User: What chemical problem does this site pose for an antibody? The target is the antitoxin Xre/MbcA/ParS-like toxin-binding domain-containing protein from Luteibacter yeojuensis.

Target: MDMLAVLDQASRIDPDRGRVYRWYADDPIAGLGDRTAADLVRAGETSRLLALLREIEAAERSARHVRGK

Starting Fv: VH: EVQLVESGGGLVQPGGSLRLSCAASGFSFGSRYNHWVRQAPGKGLEWVAGIDTNDGSTYYADSVKGRFTISADTSKNTAYLQMNSLRAEDTAVYYCARVDYLERGLLAYWGQGTLVTVSS VL: DIQMTQSPSSLSASVGDRVTITCRASQDISNWLAWYQQKPGKAPKLLISWASSLESGVPSRFSGSGSGTDFTLTISSLQPEDFATYYCQQFRDLPLTFGQGTKVEIK

Predicted starting complex, target first:
């Protein structure tokens, strides 16, 4: 449940499932103690991670709109 | 262990060209945004260019737009900065920097820098 | 473009002093603010992300605060290795922009 929610939210930023899954499992996250997304979910911090991902998605959407690509 | 290594700096005359490279190693994930940041002697940090390797979008500071071209070869995990029509004010140490995978501008990883000197 | 203004441009302090550096954004950037430390001859090093989050390996005497347009970096008890130049950077929008830097020197 929590893993799928994180993967779904991250996929709004990058639709490539393989990269998103690799990020979830392997990539340390700056500002969150260099822990992976999987580590944060395991530690019960899923809501904090989802909030961060929603902020990133919103900024990404605004940037693409402004530059008119 | 993550490492970024710049190369290609040197001495060049005004109007000349140089190509900088940034080779990345030790990443377990593909980095999405690659950036160049420069620092003129005794001065602050100035963002120069960025590329989103997911869709190939490129971004430039106004001071270099039309003269510099950022590119990447994801198969070599390497980013490039082609600098044309160089001016004295382009003299700087050029750093490559990379972000976290999903974020675009938080510069978590930096290379050692490569010096570009443009002198008449 | 978002302009970042740091204050002061330089300061002199003694080991053990509390040091405060401020950074102001020309528009609301929420918490999309980073702090970097740069020592002479070295690349910048990320200290603080998301306005207040300490990066791994950064001593606990460093702290960041603020949101919106006004941000602060604090060193609670300055150490000899902290004499460096500090930059704030917004990462909300492209172009990425930095403050002009604050040089912290020994008194």
């Amino acid at each position: 449940m929590d893993m799928l929610a994180v993967l779904d939210q991250a996929s709004r930023i990058d639709p490539d499932r393989g990269r998103v899954y690799r990020w979830y499992a392997d990539d340390p996250i700056a500002g969150l103690g260099d822990r992976t997304a999987a580590d944060l979910v395991r530690a019960g911090e899923t809501s904090r991670l989802l909030a961060l991902l929603r902020e990133i998605e919103a900024a990404e959407r605004s940037a693409r709109h402004v530059r008119g690509k | 262990e993550v490492q970024l290594v710049e190369s290609g700096g040197g001495l060049v005359q005004p109007g000349g060209s140089l190509r900088l490279s940034c080779a990345a190693s030790g990443f377990s994930f593909g980095s999405r945004y690659n950036h160049w940041v420069r620092q003129a002697p005794g001065k602050g940090l100035e963002w120069v260019a960025g590329i989103d390797t997911n869709d190939g979008s490129t971004y430039y500071a106004d001071s270099v737009k039309g003269r510099f071209t950022i590119s990447a070869d994801t198969s070599k995990n390497t980013a490039y900065l082609q600098m044309n029509s160089l001016r004295a004010e382009d003299t700087a140490v050029y750093y490559c920097a990379r972000v976290d995978y999903l974020e675009r501008g938080l510069l978590a990883y930096w290379g050692q820098g490569t010096l570009v000197t443009v002198s008449s | 473009d978002i302009q970042m203004t740091q204050s002061p441009s330089s300061l002199s302090a003694s080991v053990g002093d509390r040091v405060t550096i401020t950074c102001r954004a020309s528009q609301d950037i929420s918490n999309w603010l980073a702090w970097y430390q740069q020592k002479p001859g070295k690349a910048p090093k990320l200290l603080i992300s998301w306005a207040s989050s300490l990066e791994s390996g950064v001593p606990s005497r460093f702290s960041g605060s603020g949101s919106g347009t006004d941000f602060t970096l604090t060193i609670s008890s300055l150490q000899p290795e902290d004499f460096a130049t500090y930059y704030c950077q917004q990462f909300r929008d492209l172009p990425l922009t930095f403050g002009q830097g604050t040089k912290v020197e020994i008194k």

Expert: The site mixes hydrophobic helix surfaces with acidic and basic side chains and a loop of exposed backbone. A binder has to cover the nonpolar parts while satisfying any polar groups it buries. All structures and outcomes here are computed, with a prediction standing in for an assay. Numbering runs sequentially along each chain, and each variant is compared with the current lead, initially the starting Fv.

User: Heavy G30, in CDR-H1, has no steady contact with the target. What does G30Y do?

Expert: Predicted binding is improved, and this becomes the lead. The tyrosine lies against target R19, probably adding contact surface that glycine cannot offer, although heavy Y101 loses its hydrogen bond to that arginine.

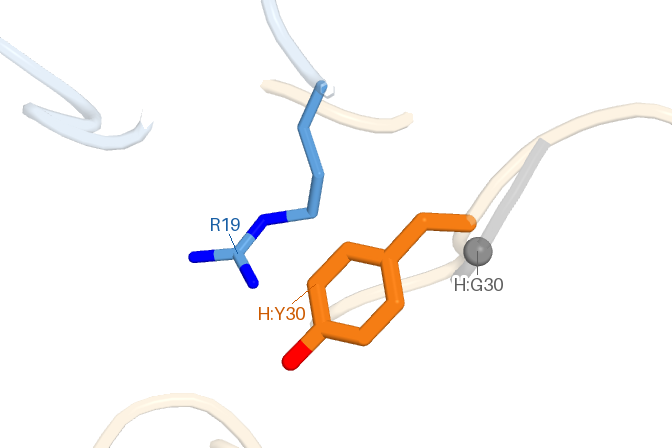
Heavy G30Y beside target R19, with the old side chain gray, the new one orange and target residues blue. Dashes in these pictures mark polar contacts in a single prediction; a bond that most other predictions lack is treated as absent in the text.

User: How about heavy Y30L/D100S? Y30 touches target R19, while D100, in CDR-H3, rests on target I29 and A30 and hydrogen-bonds to the A30 backbone.

Expert: The variant ranks lower and is dropped. Serine bonds to the backbone of target P28 and A30, but leucine finds no steady partner. Lost packing may be the cost, though the two swaps cannot be separated.

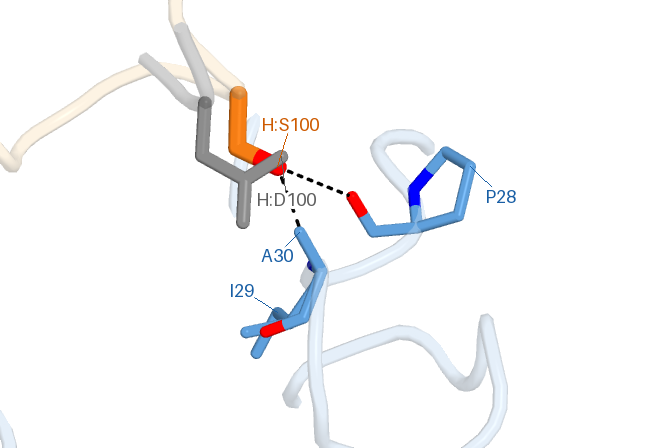
Heavy D100S with target P28, I29 and A30.

User: Light S49 is a framework residue that just grazes target A30 and G31. What happens with S49D?

Expert: There is a large predicted loss, and the complex can no longer be placed reliably. One possibility is that a carboxylate pressed against this loop sheds water without finding a compensating partner.

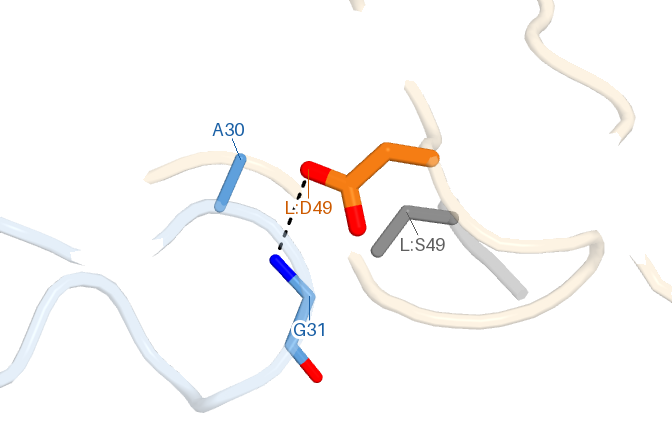
Light S49D with target A30 and G31.

User: And light N31T/W32F, in CDR-L1? N31 skims target E55, while W32 hydrogen-bonds to it and covers it along with I56 and A59.

Expert: The modelled interaction gets stronger, so both swaps are kept. T31 makes no steady contact, and F32 still covers target E55 and A59. Light S30 takes over the hydrogen bond, and light W50 reaches target I56. The smaller ring may let its neighbors settle closer, but neither swap is tested alone.

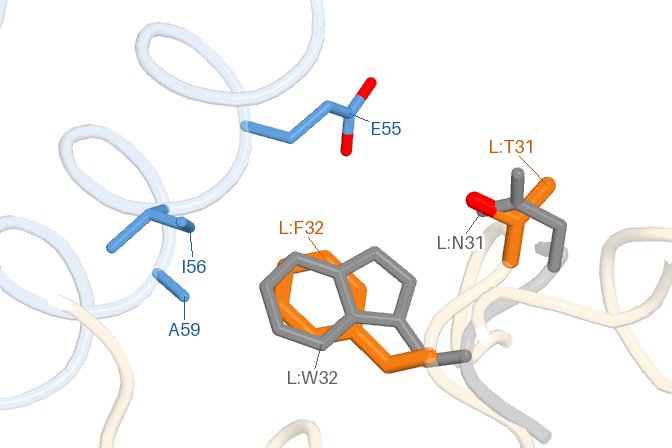
Light N31T/W32F with target E55, I56 and A59.

User: What about light W50D/S56Y/R92L? W50 sits on target L52 and I56, S56 brushes G33 and D34, and R92 leans on A59.

Expert: Predicted binding is sharply reduced, and no dependable pose emerges. Replacing a large aromatic with a charge against two hydrophobic side chains is the likeliest cause, though all three swaps remain suspects.

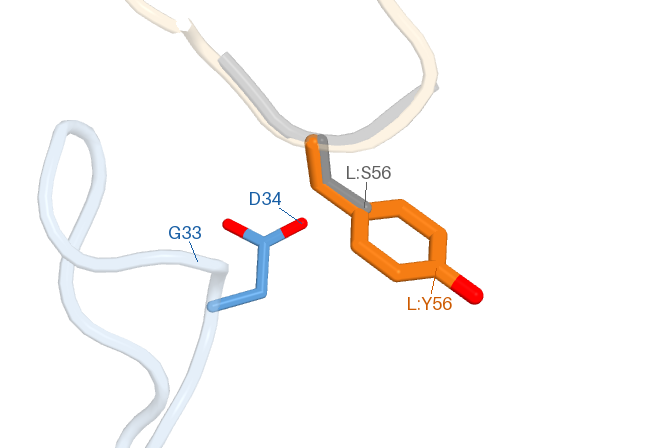
Light S56Y near target G33 and D34, with the variant laid onto the earlier design's pose.

User: Light E55, in CDR-L2, hydrogen-bonds to the backbone of target G31 and lies near target D34. How does E55Q fare?

Expert: It ranks higher and becomes the lead. Glutamine bonds to the backbone of target A30, while heavy D100 picks up the G31 backbone and heavy Y109 meets A30. The amide probably helps by keeping the ability to hydrogen-bond while removing repulsion from D34.

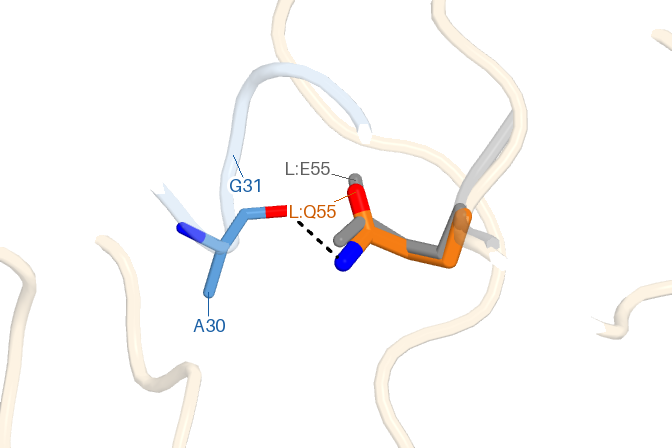
Light E55Q with target A30 and G31.

User: Heavy L102, in CDR-H3, nestles against target A10, I13 and W23. What does L102F do?

Expert: The predicted effect is strongly negative, so leucine stays. The ring does reach further, adding target L53 and I56, but the new contacts of heavy D100 and Y109 disappear, and heavy R104 ends up near the like-charged target R67. In this setting, the extra bulk may disturb the rest of the loop.

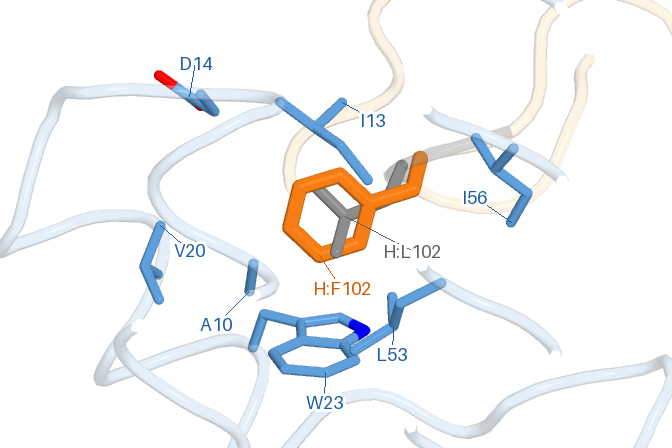
Heavy L102F among target A10, I13, D14, V20, W23, L53 and I56.

User: Suppose it comes in a group, as heavy Y59W/V99T/L102F. Y59 touches target R67, V99 has no steady contact, and L102 sits as before.

Expert: This gives a predicted gain, and all three are carried forward. F102 contacts target A10, I13, D14, W23 and L53, and heavy E103 gains a bond to the target A30 backbone, although heavy R32 loses its salt bridge to target E60.

Neither W59 nor T99 touches the target steadily. Since L102F alone is a loss, one or both may help indirectly, perhaps by adjusting how the loop presents the ring.

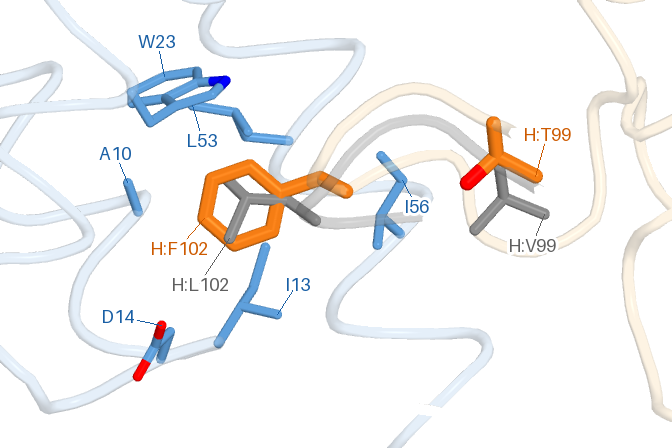
Heavy V99T/L102F with target A10, I13, D14, W23, L53 and I56.

User: What of heavy D100T with light S30V? D100 hydrogen-bonds to the target A30 backbone, and S30 to target E55.

Expert: Predicted binding is improved, making this the current lead. Both hydrogen bonds go: T100 rests on target P28, and V30 only skims E55. Meanwhile heavy E103 settles onto target I29 and A30, and light S53 bonds to the G31 backbone. A closer fit around this loop could explain the gain, which belongs to the pair.

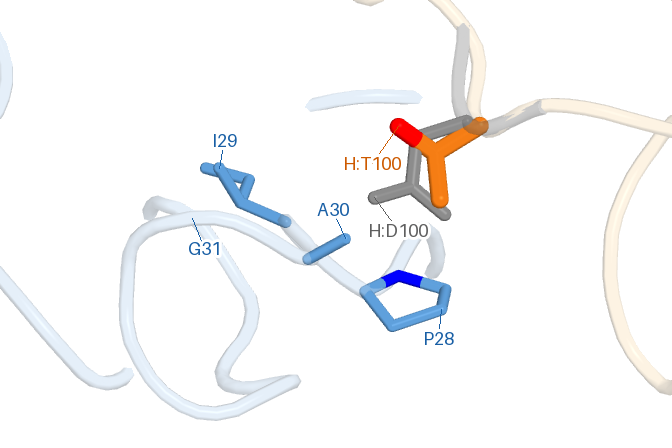
Heavy D100T with target P28, I29, A30 and G31.

User: Heavy Y30 now lies on target R22, and light R92, in CDR-L3, on target A59. What happens with heavy Y30N plus light R92Y?

Expert: Predicted binding is essentially unchanged, and the lead stays. N30 only grazes target R22 and D27, while Y92 keeps the A59 contact. Unless the swaps offset each other, neither original side chain seems essential at this stage.

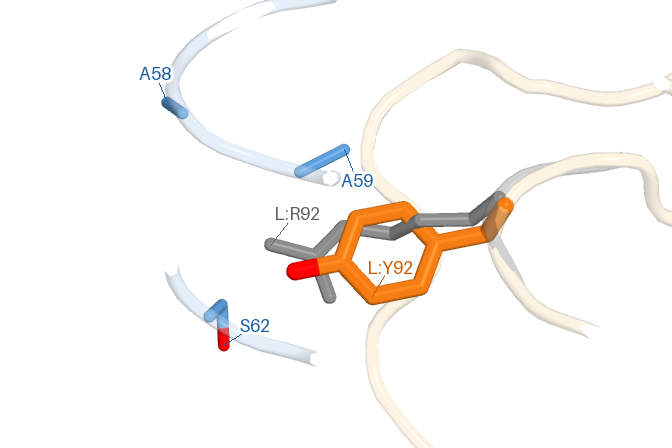
Light R92Y with target A58, A59 and S62.

User: And heavy F29Y with light R92M? F29 covers target D27 and P28, and R92 still meets A59.

Expert: The variant ranks about level and is not adopted. Both replacements keep the same contacts. The added hydroxyl finds no evident partner, and contact with target A59 apparently needs no positive charge.

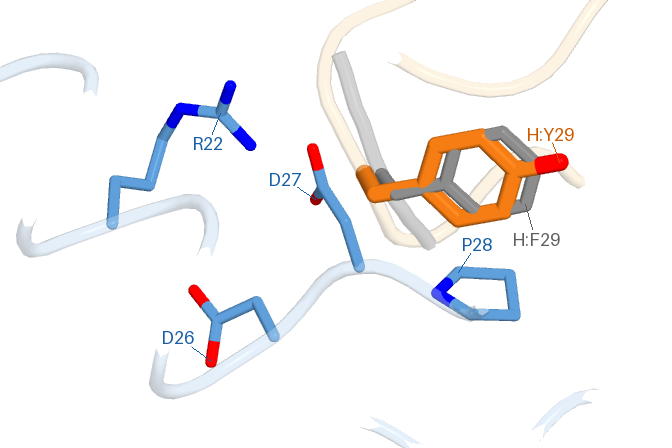
Heavy F29Y with target R22, D26, D27 and P28.

User: Heavy R104 makes only glancing contact with target E60 and A63. What does R104L do?

Expert: The modelled interaction gets much weaker. Leucine still grazes E60, but heavy E103 leaves target I29, light F32 leaves I56, and light D93 loses its salt bridge to R67. The arginine's own contacts do not explain so large a loss; it may support the loop's shape or offset nearby acidic charge.

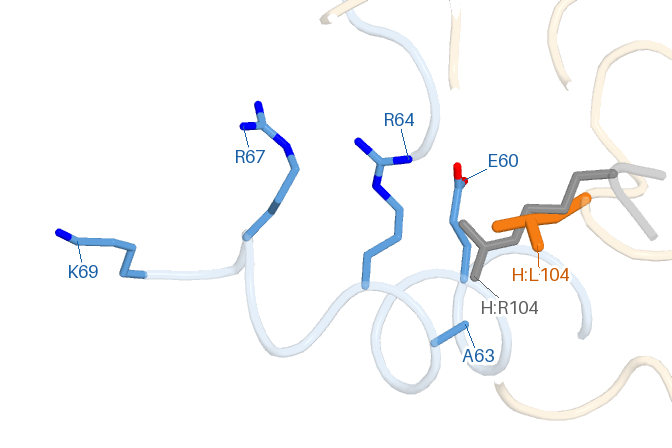
Heavy R104L with target E60, A63, R64, R67 and K69.

User: How does heavy F102I/E103I fare? F102 occupies the patch around target W23. E103 lies along target I29 and A30 and bonds to the backbone of A30 and G31.

Expert: It ranks far lower. I102 keeps target A10, I13 and W23 but misses D14 and L53, while I103 merely brushes I29 and I56. Isoleucine's side chain cannot hydrogen-bond, so poorer filling and lost backbone bonds may both contribute.

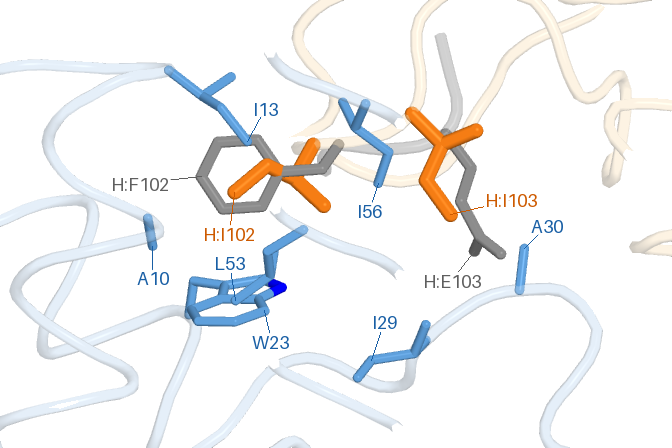
Heavy F102I/E103I with target A10, I13, W23, I29, A30, L53 and I56.

User: What about heavy F102L/A108E with light F32W? F102 sits in that same patch, A108 grazes target A30, and F32 covers target E55, I56 and A59.

Expert: The result is a large predicted loss. W32 regains its hydrogen bond to target E55, but L102 holds only I13 and W23, and E108 puts a negative charge near target D34. That repulsion would echo the lesson of light E55Q, though it is not isolated here.

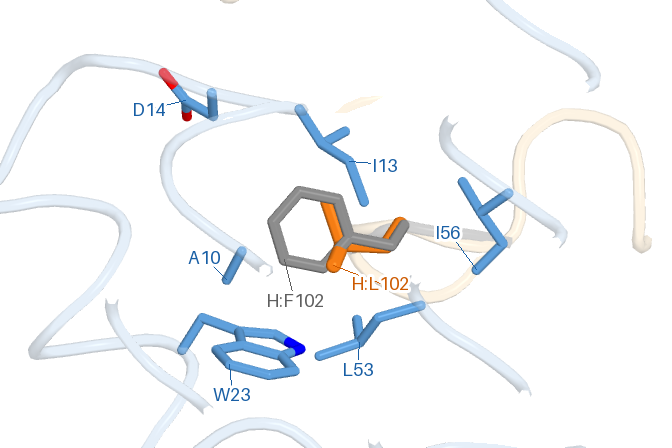
Heavy F102L with target A10, I13, D14, W23, L53 and I56.

User: What does heavy E103S do alone, given the glutamate's contacts with target I29, A30 and G31?

Expert: Predicted binding is greatly reduced. Serine makes no steady contact, and light Q55 also loses its bond to the target A30 backbone. Polarity alone seems insufficient: glutamate probably supplies both the length to pack along the loop and a carboxylate to accept its backbone hydrogen bonds.

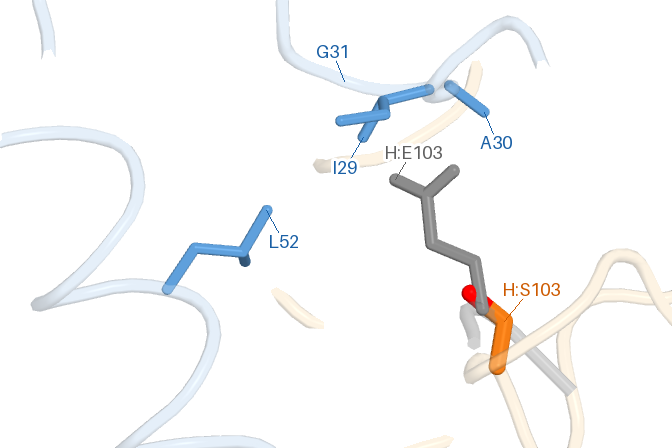
Heavy E103S with target I29, A30, G31 and L52.

User: Heavy Y101 hydrogen-bonds to target D14 and R19 and packs against R19 and W23. What about Y101H?

Expert: The predicted effect is heavily negative. Histidine keeps the packing and the D14 bond but loses the bond to R19, and light D93 parts from target R67. The shorter ring probably cannot bridge both charged residues as tyrosine's hydroxyl can.

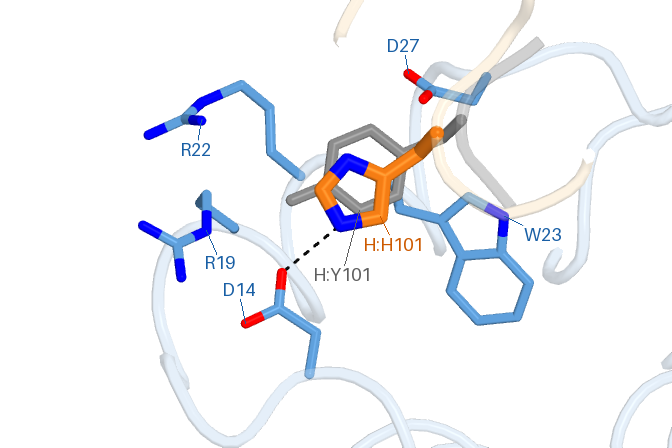
Heavy Y101H with target D14, R19, R22, W23 and D27.

User: And heavy Y101T with light Q55F? Y101 bridges target D14 and R19, while Q55 bonds to the target A30 backbone.

Expert: This variant falls far down the ranking. T101 touches only target W23, and F55 rests on A30 without a hydrogen bond. Heavy E103 also loses its packing on the loop. Weakening two polar anchors together is a plausible cause.

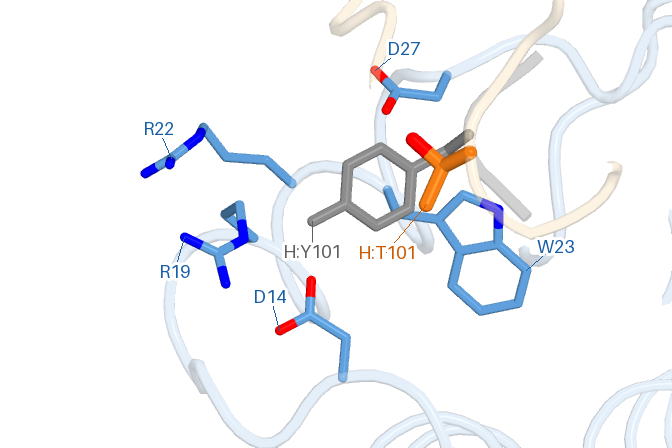
Heavy Y101T with target D14, R19, R22, W23 and D27.

User: What happens with heavy Y101M/E103T/R104N? Y101 holds target D14, R19 and W23, E103 holds the I29 to G31 stretch, and R104 skims E60 and A63.

Expert: The modelled interaction gets far weaker, and the pose shifts. M101 lies against target W23, I29 and L52, T103 meets I56, and N104 still skims E60 and A63. The new hydrophobic contacts apparently cannot replace the lost hydrogen bonds, though no single swap can be blamed.

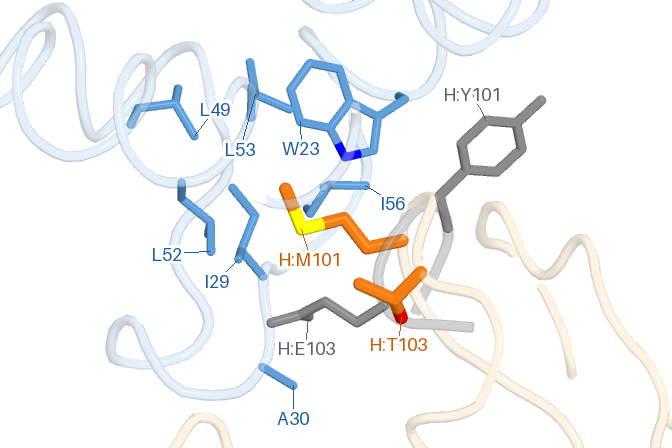
Heavy Y101M/E103T with target W23, I29, A30, L49, L52, L53 and I56.

User: Which design comes out best overall?

Expert: The one carrying heavy G30Y/Y59W/V99T/D100T/L102F and light S30V/N31T/W32F/E55Q. It ranks far above the start, with a confidently predicted interface.

Final Fv: VH: EVQLVESGGGLVQPGGSLRLSCAASGFSFYSRYNHWVRQAPGKGLEWVAGIDTNDGSTWYADSVKGRFTISADTSKNTAYLQMNSLRAEDTAVYYCARTTYFERGLLAYWGQGTLVTVSS VL: DIQMTQSPSSLSASVGDRVTITCRASQDIVTFLAWYQQKPGKAPKLLISWASSLQSGVPSRFSGSGSGTDFTLTISSLQPEDFATYYCQQFRDLPLTFGQGTKVEIK

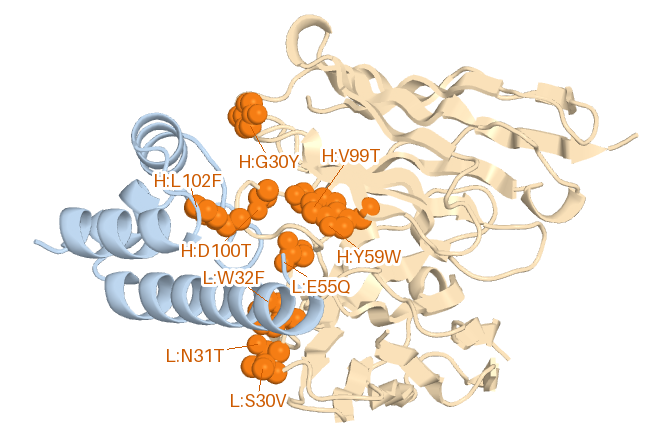
The whole final complex, with the target pale blue, the binder pale orange and side chains that differ from the start as orange spheres.

User: So what does this target want from a binder?

Expert: The predictions favor an interface built around CDR-H3. Heavy 101 suits a tyrosine that bridges target D14 and R19 while touching W23. Heavy 102 suits a hydrophobic side chain against target A10, I13 and W23, with phenylalanine favored only alongside accompanying swaps. Heavy 103 suits a glutamate reaching the backbone of target A30 and G31, and heavy 104 favors arginine despite its sparse contacts.

On the light chain, the favored arrangement has aromatics at 32 and 50 over the target helix from L52 to A59, and a neutral amide at 55 beside the loop. Light 92 and heavy 29 and 30 appear more tolerant in the final design.

The predictions argue against acidic side chains at light 49 and 55, and less directly at light 50 and heavy 108. They also disfavor shortening heavy 101 or 103, or trading their hydrogen bonds for hydrophobic contact alone.